Q: The target is a VOC domain-containing protein from Cytophagales: MDHSILNICLLVKDYNEAIDFYVQKLNFQLKEDTPISECKRWVTVTPGNKSECSIVLNKVDLDLEHLVGKQAGGKVLFIVQTSDVEQDYQLFLSKGVVIDQKPLNLPHGKVMIIRDLYGNKIDYIEK

The starting minibinder is: MEEYLKEMEKILKNSPKLSKKAEKKFIKTAKKLIKSLKKAMKGDDKAYEEFEKLYYELNREYYKLPKSKAKFFYEFVLALFEAYDLLEERRKKQ

Predicted starting complex, target first:
Amino acid sequence: MDHSILNICLLVKDYNEAIDFYVQKLNFQLKEDTPISECKRWVTVTPGNKSECSIVLNKVDLDLEHLVGKQAGGKVLFIVQTSDVEQDYQLFLSKGVVIDQKPLNLPHGKVMIIRDLYGNKIDYIEK
Amino acid sequence: MEEYLKEMEKILKNSPKLSKKAEKKFIKTAKKLIKSLKKAMKGDDKAYEEFEKLYYELNREYYKLPKSKAKFFYEFVLALFEAYDLLEERRKKQ
Repeated sequence: MDHSILNICLLVKDYNEAIDFYVQKLNFQLKEDTPISECKRWVTVTPGNKSECSIVLNKVDLDLEHLVGKQAGGKVLFIVQTSDVEQDYQLFLSKGVVIDQKPLNLPHGKVMIIRDLYGNKIDYIEK
Repeated sequence: MEEYLKEMEKILKNSPKLSKKAEKKFIKTAKKLIKSLKKAMKGDDKAYEEFEKLYYELNREYYKLPKSKAKFFYEFVLALFEAYDLLEERRKKQ
């Protein structure tokens, strides 16, 4: 079986603003940033060097801007596995990242929920 | 909903001195946002559209604030996310 998820897309309003948030506030790594055309860039970020899937920052046109922050209908957009959710919590809080739910012990792991710059919910889980 | 609006207003009333352009822009956007939120809570559809636009503008402007100001406005932005979620839920029921 030769299939894997290469990327998932995140709708953004501005490339640089989104890069700054994900890299500077969430410690994601900027993986790729190359021009495709005059108005389009291929931009990918990853939560860590062990992640096989990266996130494409997809800048939307005016007609789709109303969907930015709404991709998951108010639910969690994606989940990041972490070895230490409490450490992530302290780091993100120190950087002013809005914490929707502080680390909480649940049957399936310790879970934290943050909000990105557009209000998307991102789940951090420590198993 | 009313409790989140009340918290946001309290934080703005007690805001520290603002000297930088980004800080003044954040406050200006926040004041417009609260005005539109109050109207949107009463069912004004045009005010809701304005509130939603300002919601996204404010979220981005928050992350341009210096660290000390971001710390002060942290609870404002948290309350804003909660208010937005609740207002969206109400509109889906209609």

A: All structures and effects on binding discussed here are computed from a model's assessment of the interface, not measured.

Q: What do Lys64Asn and Phe81Trp do in the first trial?

A: Predicted binding is essentially unchanged, so the starting design remains the current lead. Binder position 64 makes no steady contact either way. In helix 4, Trp81 touches the target's Val98 and Arg115 as phenylalanine did, trading Gly119 for Asp100. The larger ring seems tolerated.

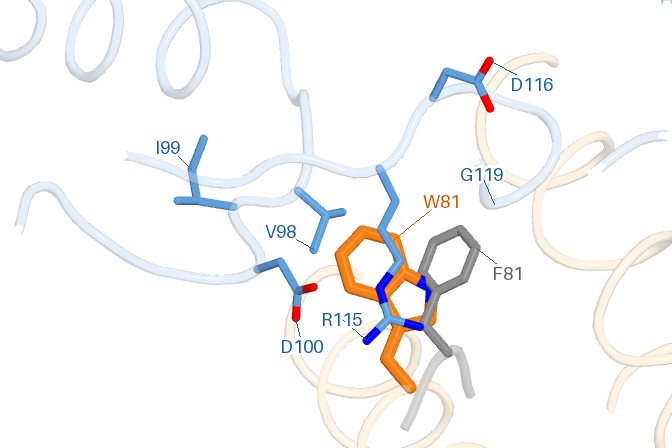
Phe81Trp near target Val98, Asp100 and Arg115, with the old side chain gray, the new one orange and target residues blue. The close-ups each come from a single predicted structure, whose polar contacts are dashed; the discussion ignores those that don't recur across predictions.

Q: And Asp85Gln, in helix 4?

A: It is expected to hurt badly. Asp85 forms salt bridges with the target's Arg115 and Lys121, which neutral glutamine cannot do. The variant has no reliable placement, suggesting that this charge anchors the binder.

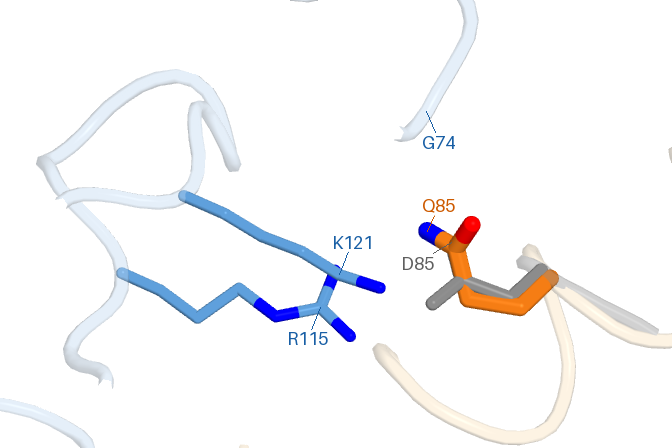
Asp85Gln overlaid on the earlier pose, near target Arg115 and Lys121.

Q: What about Asn59Leu, in helix 3?

A: Predicted binding stays about level, and the mutation is not kept. Asparagine only grazes the target's Leu117 and Tyr118. Leucine rests against Tyr118, but binder Tyr63 loses target Lys25, perhaps cancelling any gain.

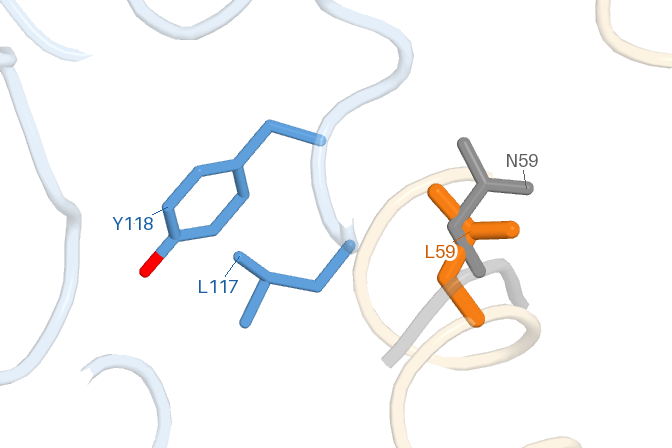
Asn59Leu beside target Leu117 and Tyr118.

Q: How does the neighboring Arg60Glu fare?

A: The predicted effect is negative. Arg60 pairs with the target's Glu17 despite lying near its positive Lys13. Glutamate pairs with Lys13 instead, while binder Tyr56 loses its contacts with Lys13 and Val68. The new salt bridge apparently does not repay these losses.

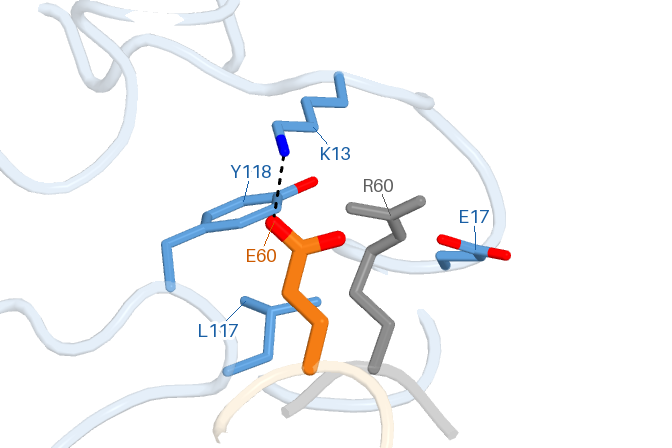
Arg60Glu near target Lys13 and Glu17.

Q: And Arg60Lys together with Glu82Trp?

A: Predicted binding is sharply reduced, and no dependable pose emerges. Lysine keeps the charge that pairs with target Glu17, while tryptophan replaces an acid near target Asp100 with a bulky ring. Either mutation could be responsible.

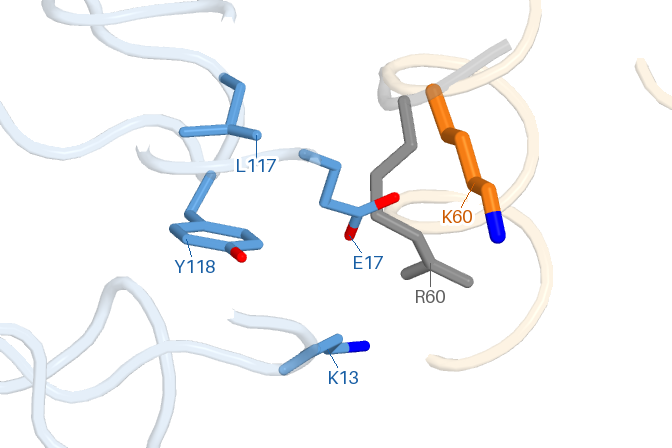
Arg60Lys near target Lys13 and Glu17.

Q: What happens with Tyr74Gln, in helix 4?

A: It is expected to help, and becomes the current lead. Tyrosine lies against the target's Leu93 and Val98 and hydrogen-bonds to the Ile99 backbone. Glutamine keeps Val98 and bonds to the Val97 backbone instead. Binder Tyr62 and Leu78 gain contacts with the same loop, so the slimmer amide may let it settle closer.

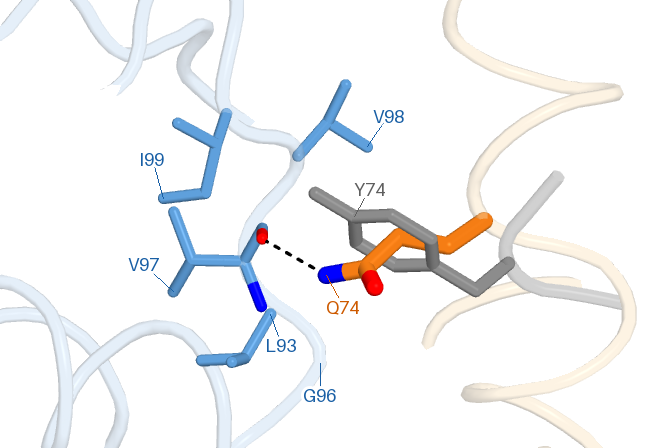
Tyr74Gln beside target Leu93, Val97, Val98 and Ile99.

Q: Next, Glu82Trp with Asp85Ser?

A: The predicted effect is strongly negative. In the current lead, both binder acids form salt bridges with Arg115, on a target strand. Neither replacement is charged, which may explain why the variant cannot be placed with confidence, though their shares cannot be separated.

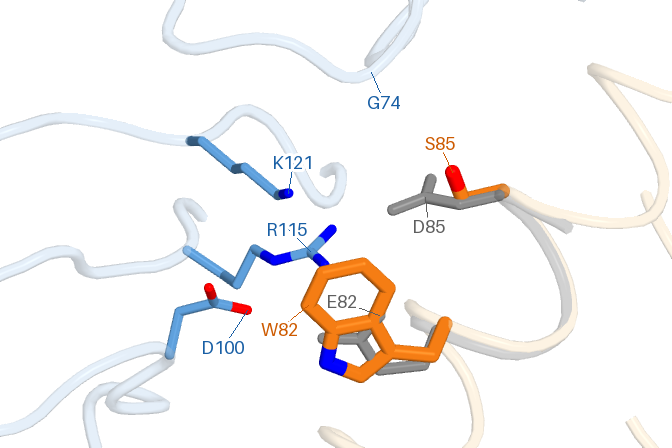
Glu82Trp and Asp85Ser overlaid on the earlier pose, near target Asp100, Arg115 and Lys121.

Q: What of Tyr62His and Lys67His?

A: Together they are expected to hurt greatly, leaving the pose uncertain. Binder Tyr62 hydrogen-bonds to the target's Gly96 backbone and touches Gly96 and Val98, whereas Lys67 only brushes Ser94. Histidine may be too short to replace the tyrosine, but this trial does not isolate it.

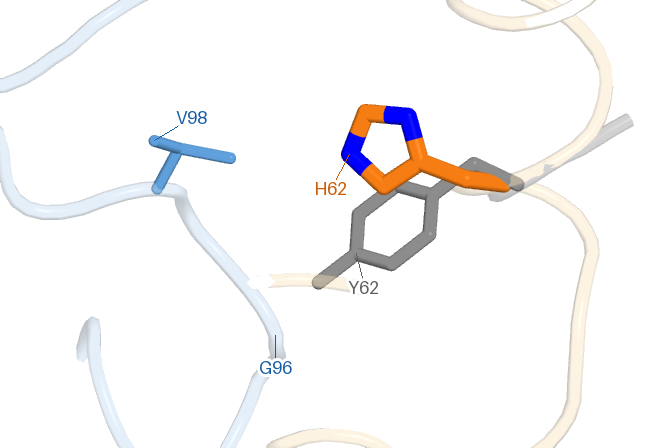
Tyr62His near target Gly96 and Val98.

Q: And Gln74Lys with Lys92Glu?

A: Predicted binding is much reduced. Lys74 loses glutamine's bond to the target's Val97 backbone and hardly reaches that loop, while binder Tyr56 and Tyr62 also shed contacts. Position 92 goes from skimming target Gly73 to no steady contact, so position 74 is the likelier cause.

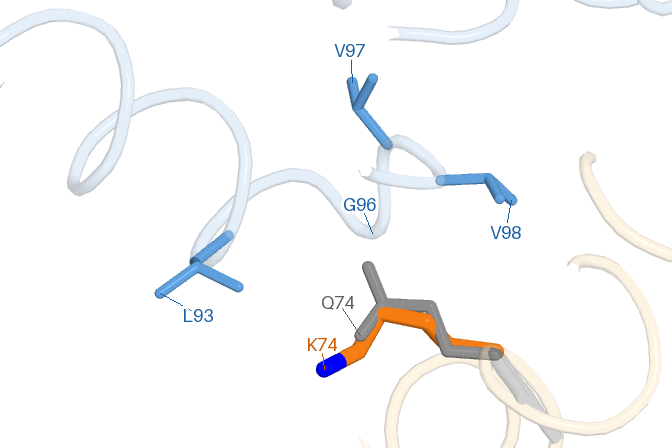
Gln74Lys near target Leu93, Val97 and Val98.

Q: How do Tyr56Phe and Ala70Phe perform?

A: Predicted binding is improved, and both join the current lead. In helix 3, Phe56 gives up hydrogen bonds to the target's Glu65 and Val68 backbones but still nestles against Lys13, Val68 and Tyr118. In helix 4, Phe70 reaches target Lys95 and Gly96, where alanine had no steady contact. The added surface plausibly helps, though neither mutation is tried alone.

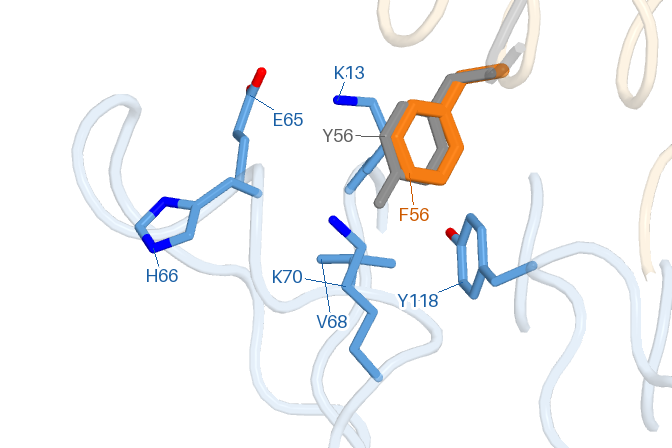
Tyr56Phe among target Lys13, Glu65, Val68 and Tyr118.

Q: What follows from Glu52Gln and Glu88Val?

A: The predicted effect is positive, and both are carried forward. Each glutamate forms a salt bridge with the target's Lys70. Afterwards, Gln52 just grazes target His66 and Val88 scarcely meets Lys70. These contacts do not explain the gain.

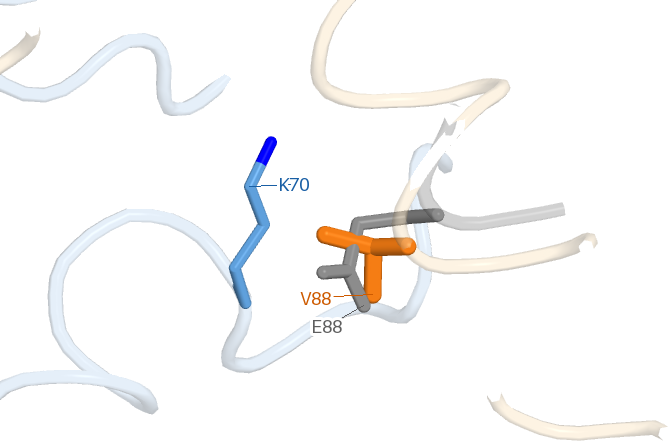
Glu88Val beside target Lys70.

Q: What does Asn59Phe do?

A: It is expected to hurt considerably. Asn59 now hydrogen-bonds to the target's Leu117 backbone, which phenylalanine's ring cannot do. Binder Tyr63 also loses Leu117, and Gln74 its bond to Val97. Since leucine was tolerated in an earlier design, the ring's bulk may matter as well.

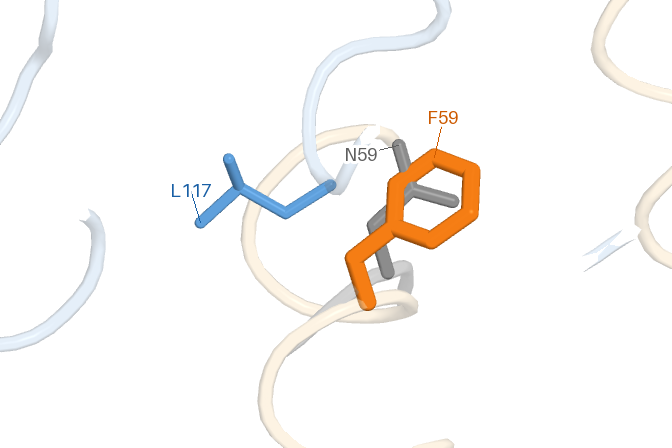
Asn59Phe beside target Leu117.

Q: And Phe81Val?

A: Predicted binding is reduced. Phenylalanine spans the target's Val98, Arg115 and Gly119, but valine reaches only Arg115. Given that tryptophan was tolerated, this site seems to need a large side chain.

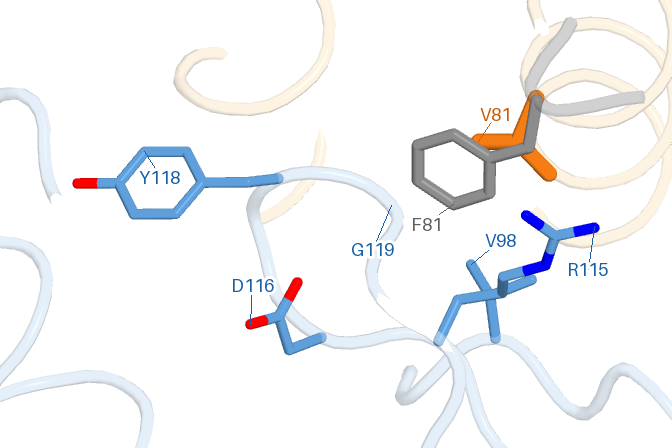
Phe81Val near target Val98, Arg115 and Gly119.

Q: How about Tyr55Phe with Tyr62Ala, both in helix 3?

A: Their predicted effect is heavily negative. Phe55 still leans on the target's Tyr118 but lacks the hydroxyl to bond with its backbone. Ala62 loses both the hydrogen bond and the packing at target Gly96. Either loss, or both, could account for the drop.

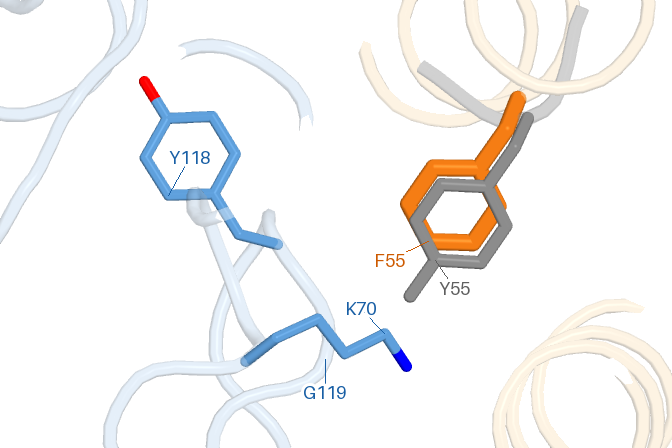
Tyr55Phe beside target Tyr118 and Gly119.

Q: What does Asp85Gln do in the current lead?

A: Again it is expected to hurt severely, with no trustworthy pose. Here Asp85 bridges the target's Lys70 and Arg115, so the apparent need for its charge persists despite the other mutations.

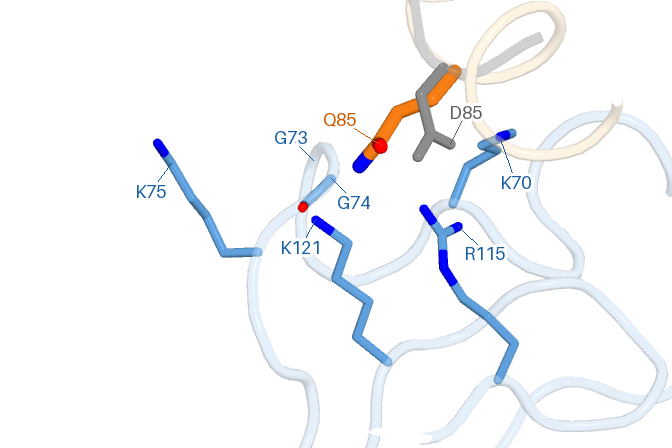
Asp85Gln overlaid on the earlier pose, near target Lys70 and Arg115.

Q: And Tyr63Ile with Glu82Asp?

A: Predicted binding is reduced. In helix 3, Tyr63 touches the target's Phe21, Lys25, Gly96 and Leu117, while isoleucine retains only Phe21. Asp82 preserves the salt bridge to target Arg115, so the lost ring is the more probable cause.

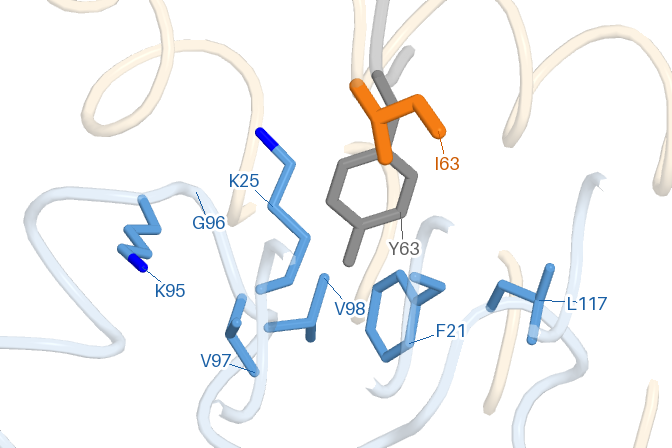
Tyr63Ile among target Phe21, Lys25, Gly96 and Leu117.

Q: Which design comes out best overall?

A: The one carrying Glu52Gln, Tyr56Phe, Ala70Phe, Tyr74Gln and Glu88Val. Its predicted binding is greatly improved over the start, and its interface is modelled with confidence.

Its sequence is: MEEYLKEMEKILKNSPKLSKKAEKKFIKTAKKLIKSLKKAMKGDDKAYEEFQKLYFELNREYYKLPKSKFKFFQEFVLALFEAYDLLVERRKKQ

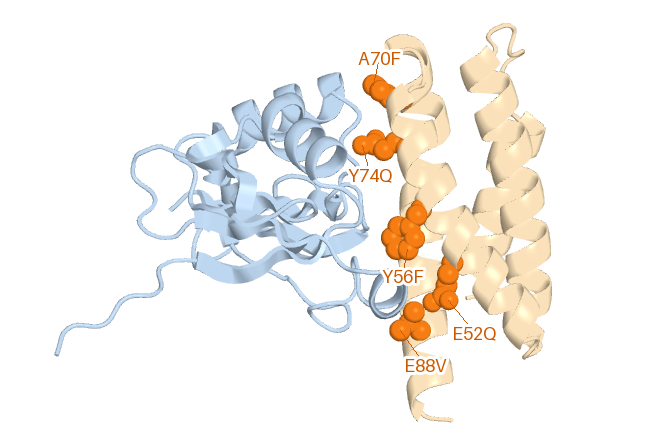
The final complex, with the target pale blue, the binder pale orange and side chains differing from the start as orange spheres.

Q: What does this target want from a binder?

A: The predictions favor an acid at binder position 85, facing target Arg115 and Lys70, and arginine at 60, facing Glu17. They favor a large aromatic at 81 over target Val98, and polar groups that reach the target's loop backbones: Gln74 to Val97 and Asn59 to Leu117.

Paired mutations suggest, less firmly, keeping an acid at binder position 82, tyrosines at 55, 62 and 63, and phenylalanines at 56 and 70. The acids at 52 and 88 appear dispensable.

The mutations to avoid, by these predictions, are those that neutralize Asp85, reverse the charge at 60, put phenylalanine at 59 or shrink the ring at 81, and probably those that place lysine at 74 or shorten Tyr62 or Tyr63.